# Side-chain recognition in a minibinder for a beta-barrel assembly-enhancing protease

The target, a beta-barrel assembly-enhancing protease from Methanocorpusculum, or possibly one domain of it: MNNDKDLFRQGLVLFAARDFSGAAGYFTDALRENSENVNYYYYRGVCYQETGAANEAISDYTKALSRRPAAYPIRYNRADLFLQSGDLEKAREDFEEILRAAGKEDPHWSALAYLGRGLIRLEEGEVEGAIIDLTTAEDLARLDGDKLLLARIGDELERSGF

The starting minibinder, of 84 residues: SPDEENDQRVFKALRRALAAFKERYEEIMKIEDPGEREAALDALLADVQETLVQGVLAVKNLNAPEFMEIYWKFYKFGKKIAEQ

Here is the predicted structure of the unmutated complex.
Amino acid sequence: MNNDKDLFRQGLVLFAARDFSGAAGYFTDALRENSENVNYYYYRGVCYQETGAANEAISDYTKALSRRPAAYPIRYNRADLFLQSGDLEKAREDFEEILRAAGKEDPHWSALAYLGRGLIRLEEGEVEGAIIDLTTAEDLARLDGDKLLLARIGDELERSGF
Amino acid sequence: SPDEENDQRVFKALRRALAAFKERYEEIMKIEDPGEREAALDALLADVQETLVQGVLAVKNLNAPEFMEIYWKFYKFGKKIAEQ
């Protein structure tokens, strides 16, 4: 009975259709079968985030990261959730860990992390540092060829008066 | 392995599809009529969701880190469309 992978697949199908409550149920069942799988924690964390269960999402992301510390999508999502919750220091720590680990070899994740830190710096009134971060994010998004991310960063620069 | 080769083909197809969806999104956002634009965004979102479902069904190793990253990109893009 190899049930956890089948449950996970069913959860992902519902997740793709944006049925986050239904998907979370399948991921919970998958975790009962295999409590060590990083992806089951990760995707359930996203379901919790999408349904407003911020503390449960942070808990699941933290469990996933304890098993796979270099999983940039997970760390980014936790940072983003900390940012939305107003926990700027914890959000900053996560974004800076992405920056430390990704470097220039991963322009996609570095661009997202610079954007995140830039937004935190704006909130903190560190305008000069924010400009540097946002323009760095813009350069990396251009290097990555991600037109949608580049447009998002441009929107943030425009909103900030840059 | 045949499973790894299958998954690499699926990953490549998903990346190509996402790039095409992003180009389609850029064209949709040029539409001036709000009702026409909204209908086109709804259709795009449905296509994105169906493509991702097909990928989930085709991938042999759903736990591959590469699939997690591709899935994340699809999810964030779908969210961007839905929030328009």
């Amino acid at each position: 009975m190899n049930n956890d992978k089948d449950l996970f697949r069913q959860g992902l199908v519902l997740f793709a259709a944006r049925d986050f409550s239904g998907a979370a149920g399948y991921f919970t069942d998958a975790l009962r079968e295999n409590s060590e799988n990083v992806n089951y924690y990760y995707y359930r964390g996203v379901c919790y985030q999408e349904t407003g269960a911020a503390n449960e999402a942070i808990s699941d992301y933290t469990k996933a990261l304890s098993r796979r510390p270099a999983a940039y999508p997970i760390r980014y999502n936790r940072a983003d959730l900390f940012l939305q919750s107003g926990d700027l220091e914890k959000a900053r720590e996560d974004f800076e860990e992405i920056l430390r680990a990704a470097g220039k070899e991963d322009p996609h994740w570095s661009a997202l992390a610079y954007l995140g830190r830039g937004l935190i710096r704006l909130e903190e009134g560190e305008v000069e540092g924010a400009i540097i971060d946002l323009t760095t994010a813009e350069d990396l998004a251009r290097l990555d060829g991600d037109k949608l991310l580049l447009a998002r960063i441009g929107d943030e620069l425009e909103r900030s008066g840059f | 392995s045949p499973d790894e080769e299958n998954d690499q083909r699926v990953f490549k197809a998903l990346r190509r599809a996402l790039a095409a969806f992003k180009e389609r999104y850029e064209e949709i956002m040029k539409i001036e009529d709000p009702g026409e634009r909204e209908a086109a965004l709804d259709a795009l979102l449905a296509d994105v969701q169906e493509t991702l479902v097909q990928g989930v069904l085709a991938v042999k190793n759903l736990n591959a880190p590469e699939f997690m990253e591709i899935y994340w990109k699809f999810y964030k893009f779908g969210k961007k469309i839905a929030e328009q």

The site was largely helical. Binder helix 2 and the following loop lay along target F8, R9, L12, V13 and A16. Helix 3 crossed a surface rich in aromatic residues, from target F15 and F20 to Y76 and W109, while helix 1 reached target L148.

None of these binders was made or assayed, and all structures and outcomes were computed. Each design carried one binder substitution and was compared with the baseline, the best design up to that point.

## K73S

Variant K73S gave parity in predicted affinity. The lysine, on helix 3, had rested against target H108, whereas serine found no lasting partner. That contact appeared to be worth little, and the starting design remained the baseline.

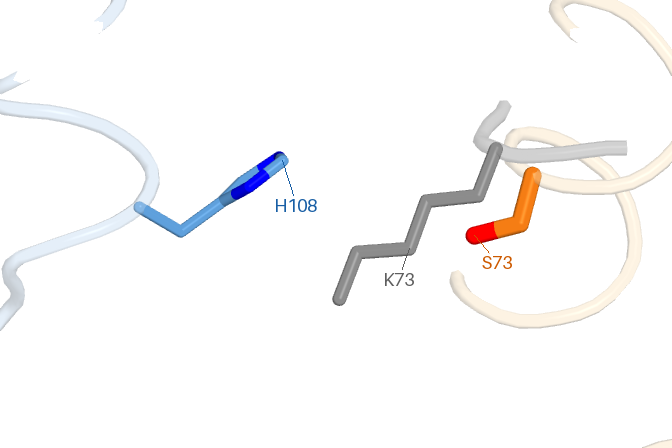
K73S beside target H108, with the old side chain in gray, the new one in orange and the target residue in blue. Dashes in these pictures mark polar contacts in a single prediction; some don't hold up in repeat predictions, and the text doesn't count them.

## V53K

Built from the baseline, the V53K variant was predicted to be the stronger binder. Valine and lysine both lay against target V13 from helix 2, so the contacts did not explain the gain. Possibly a longer side chain with a polar tip could cover V13 while better suiting the surrounding water. V53K was carried forward.

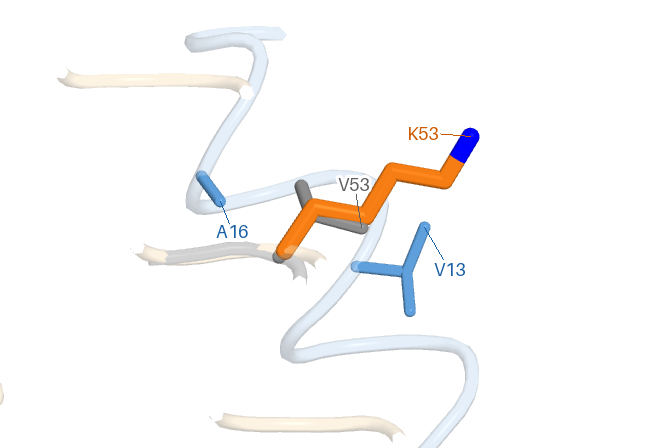
V53K with target V13 and A16.

## Y75W

Carrying Y75W, the binder was expected to bind far more strongly than the baseline. On helix 3, tyrosine had packed against target F15, F20, V46 and E50 and hydrogen-bonded to E50. Tryptophan preserved all of this and also reached target N77, while binder L45 and Q49 gained contact with target R18.

The larger indole ring probably filled this partly hydrophobic surface more completely while still offering a hydrogen-bond donor. Y75W joined V53K in the baseline.

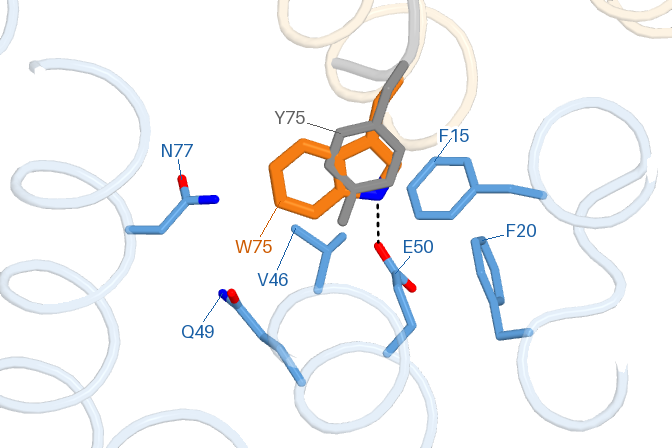
Y75W among target F15, F20, V46, Q49, E50 and N77.

## F77L

F77L brought no clear change in predicted affinity. Phenylalanine on helix 3 had leaned on target L148, which leucine only grazed. Binder K22 gained a salt bridge to target D146, perhaps in compensation. The baseline kept F77.

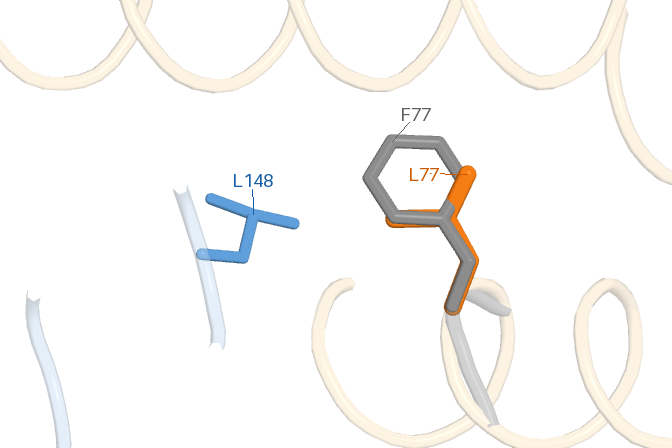
F77L beside target L148.

## E69Y

The E69Y variant was modelled as a far weaker binder than the baseline. The glutamate on helix 3, although close to the like charge of target D106, had packed against target W109 and hydrogen-bonded to it. Tyrosine made no persistent contact.

The wider interface shifted too. Binder K22, L45 and Q49 lost their respective contacts with target L148, R18 and A17, while binder V56 and L57 settled against target V13. The bulky ring may have been unable to replace glutamate as a partner for W109, disturbing how the binder sat. E69 was retained.

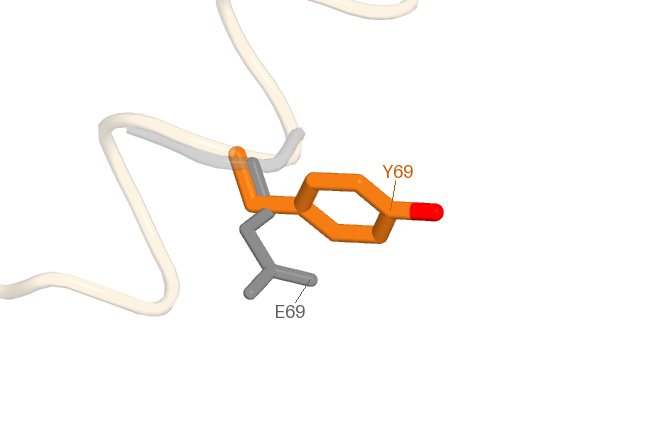
E69Y, with the old binder laid onto the new pose and no target residue near enough to be drawn.

## Y71S

With Y71S, the binder was predicted to bind more strongly than the baseline. The tyrosine on helix 3 had touched target L12, F15 and Y43 and hydrogen-bonded to the backbone of L12 and A16. Serine exchanged these interactions for a hydrogen bond to target Y43.

Elsewhere, binder Q49 gained a hydrogen bond to the backbone of target A17, and binder W75 reached target Q49. Binder N63 traded a backbone hydrogen bond to target N39 for packing, and binder L45 left target R18. A small residue may have let its neighbors seat better, outweighing the lost ring contacts. Y71S was carried forward.

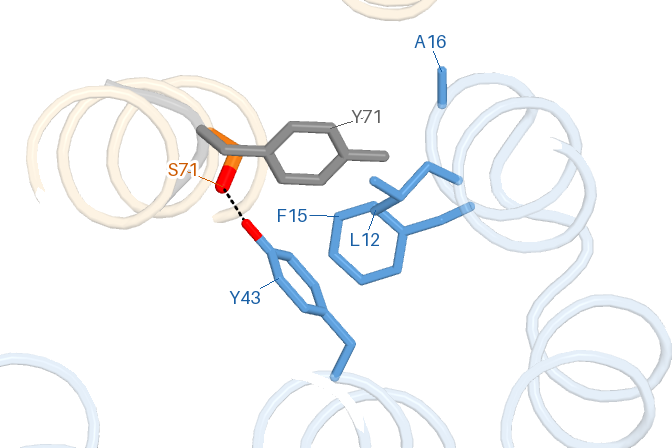
Y71S with target L12, F15, A16 and Y43.

## K73I

Variant K73I left predicted affinity about level. Like serine, isoleucine gave up the contact with target H108, although binder N63 recovered its backbone hydrogen bond to target N39. Neither a small polar nor a branched hydrophobic replacement seemed to matter, and K73 stayed.

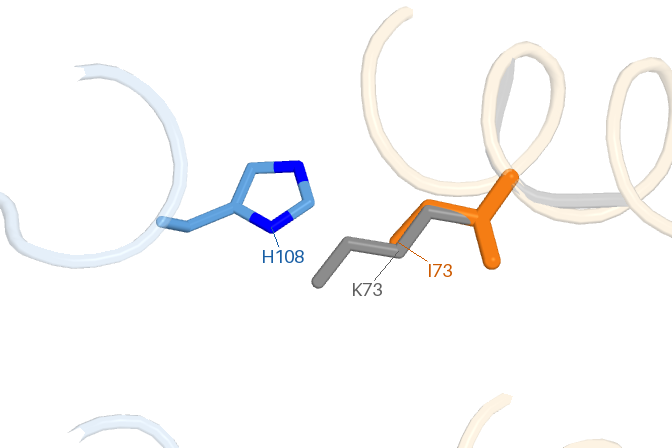
K73I beside target H108.

## Q49D

The Q49D design was computed to bind about as strongly as the baseline. Glutamine on helix 2 had spanned target A16, A17 and R18 and bonded to the A17 backbone. The shorter aspartate engaged only R18, adding a salt bridge, and binder W75 lost contact with target F20. The charge pair may merely have repaid these losses. Glutamine was kept.

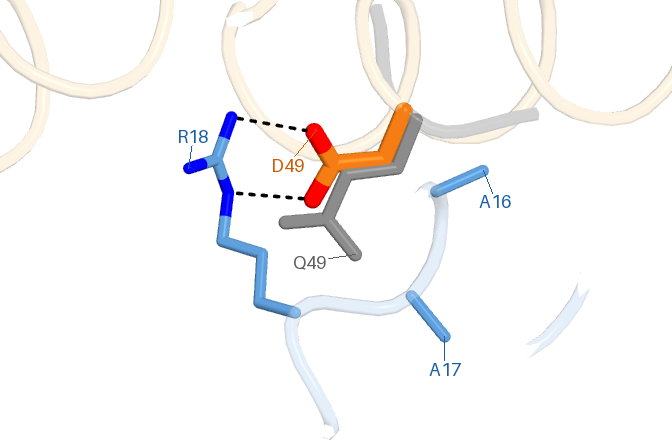
Binder Q49D with target A16, A17 and R18.

## F77L in the S71 background

Carrying F77L, the binder was expected to differ little from the baseline, which now included S71. Leucine again scarcely reached target L148, this time with no new salt bridge elsewhere, suggesting that close packing here was dispensable. The substitution was not adopted.

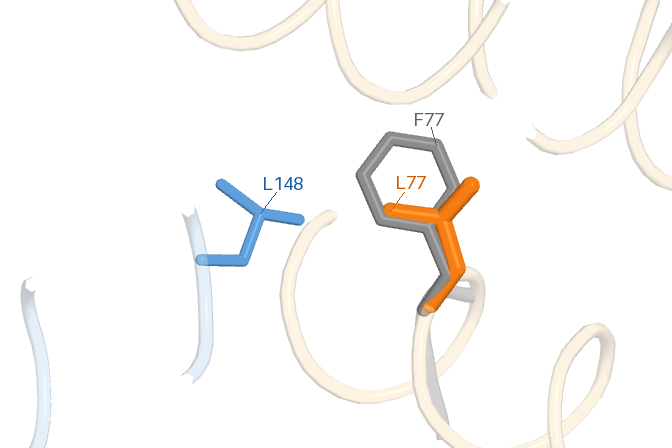
F77L near target L148.

## E23D

E23D yielded parity in modelled affinity. Both acids formed a salt bridge from helix 1 to target K147, whose flexible side chain could presumably accommodate the shorter reach of aspartate. The baseline kept E23.

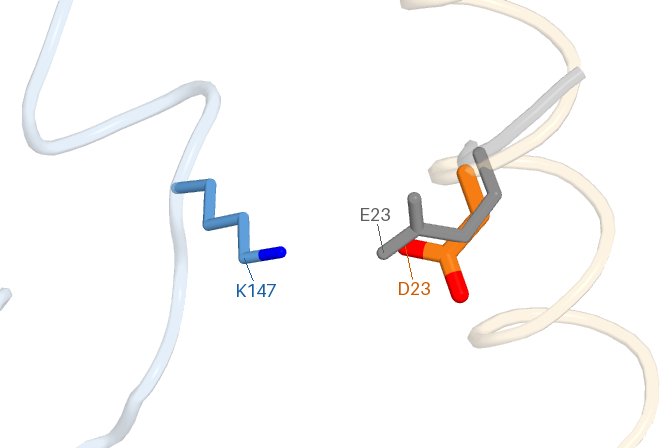
E23D beside target K147.

## K53E

Derived from the baseline, the K53E variant was predicted to be neither stronger nor weaker. Glutamate lay against target V13 as lysine had. Tolerance of the reversed charge suggested that the earlier gain over valine came from length or polarity, which both residues shared. K53 remained.

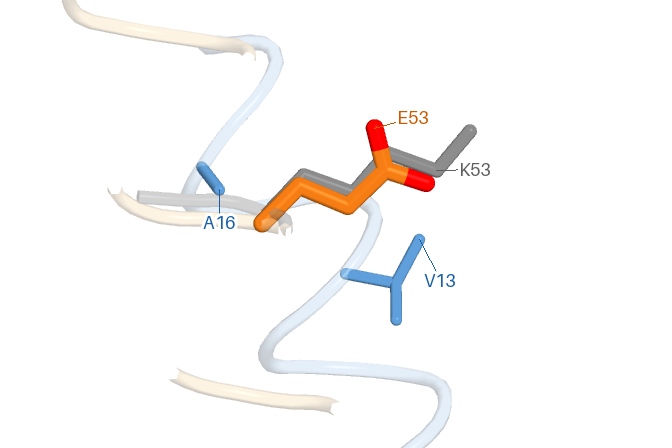
K53E with target V13 and A16.

## W72K

With W72K, the binder was expected to be far weaker than the baseline. The tryptophan on helix 3 had nestled among target P73, Y76, W109 and L112 and hydrogen-bonded to N77. Lysine kept that bond and the P73 and W109 contacts but lost Y76 and L112. Among other shifts, binder Y25 parted from target L148, and binder K73 from target H108.

A slender, charged chain apparently could not replace the broad indole face, even with the hydrogen bond intact. W72 was retained.

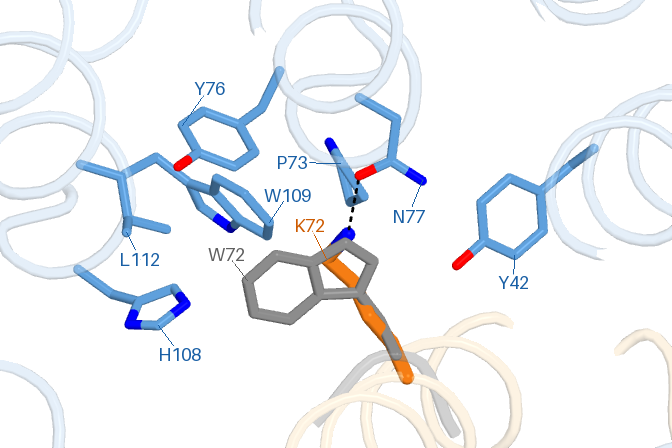
W72K among target Y42, P73, Y76, N77, H108, W109 and L112.

## E26M

Variant E26M produced no clear shift in predicted affinity. Glutamate on helix 1 had only brushed target K147. Methionine packed against both K147 and L148, and binder F67 met target L12. Why the extra packing brought no benefit was not evident, and E26 stayed.

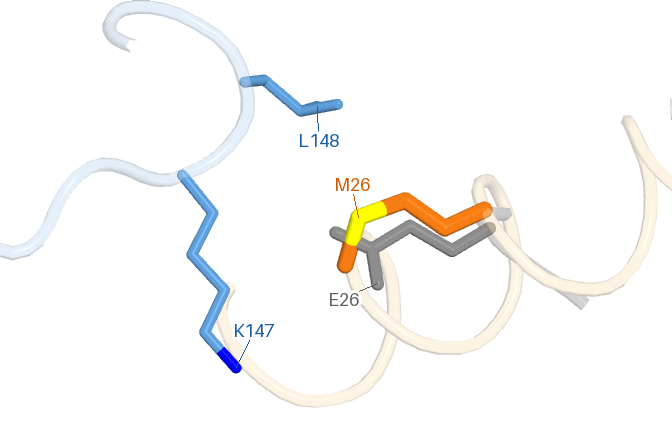
E26M with target K147 and L148.

## N63D

The N63D variant was modelled as roughly the equal of the baseline in binding. In the loop before helix 3, asparagine had hydrogen-bonded to target N37 and N39. Aspartate kept those bonds and added a salt bridge to target K5, while binder E69 gained contact with target P73. The cost of stripping water from the charges may have offset their attraction. N63 was kept.

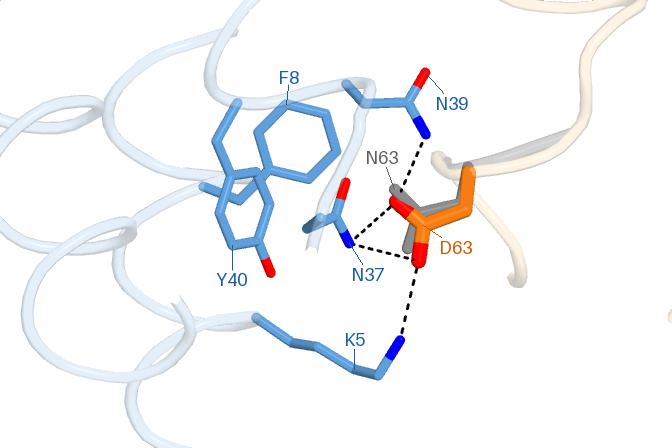
N63D with target K5, F8, N37, N39 and Y40.

## N63Y

Carrying N63Y, the binder was predicted to hold the target about as well as the baseline did. Tyrosine abandoned the asparagine's hydrogen bonds, bonded to target Y40 instead, and lay against target K5, F8, N39 and Y40. Binder E69 again met target P73. The loop seemed to allow different interactions of similar worth, and the baseline was unchanged.

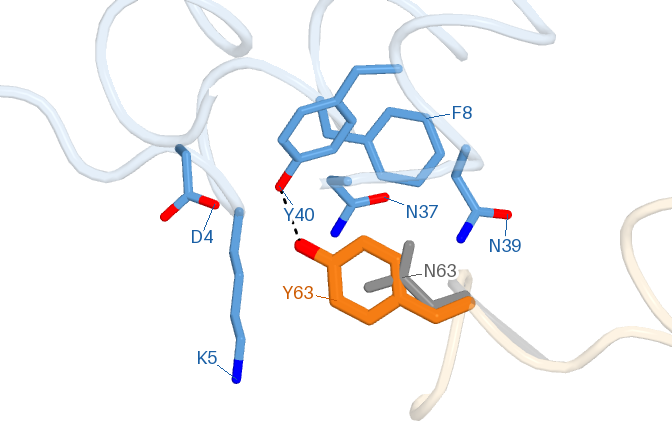
N63Y with target D4, K5, F8, N37, N39 and Y40.

## K79R

K79R left computed affinity essentially where it was. Arginine on helix 3 preserved the lysine's salt bridge to target E50 and added packing against it. Either positive side chain appeared sufficient, and K79 stayed.

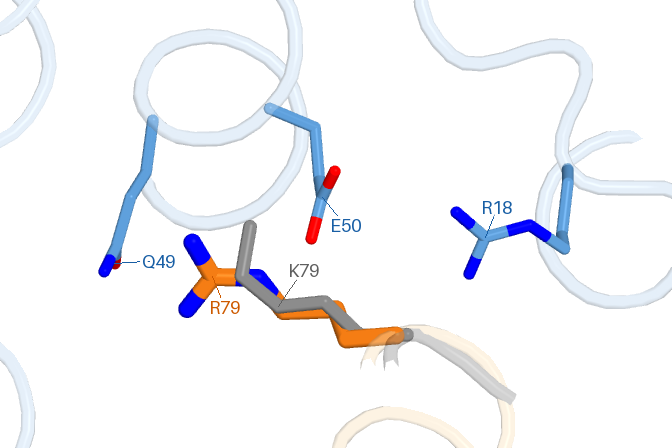
K79R with target R18, Q49 and E50.

## The resulting design

The best design combined V53K, Y75W and Y71S. It was predicted to bind far more strongly than the start, and its interface was modelled with confidence.

Its sequence: SPDEENDQRVFKALRRALAAFKERYEEIMKIEDPGEREAALDALLADVQETLKQGVLAVKNLNAPEFMEISWKFWKFGKKIAEQ

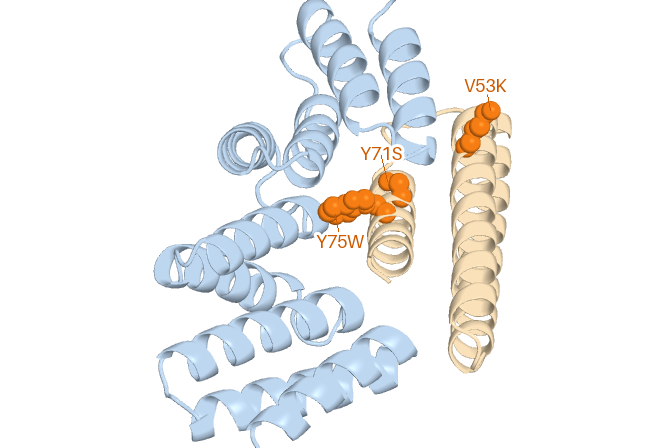
The whole complex, with the target in pale blue, the binder in pale orange and the side chains changed by V53K, Y71S and Y75W as orange spheres.

## What the target asked of a binder

The predictions favored an interface carried by binder helix 3. They preferred tryptophan at 72, against target P73, Y76, W109 and L112, and at 75, against target F15, F20 and V46. Each ring combined broad packing with a hydrogen bond, to target N77 and E50 respectively. They also favored glutamate at 69 beside target W109, a small serine at 71 facing target Y43 and, on helix 2, a long polar residue of either charge at 53 over target V13.

Binder positions 23, 26, 49, 63, 73, 77 and 79 tolerated the replacements tried, and extra packing or salt bridges there brought no clear predicted gain. The choices to avoid were lysine at 72 and tyrosine at 69 or 75, followed by tyrosine at 71 and valine at 53.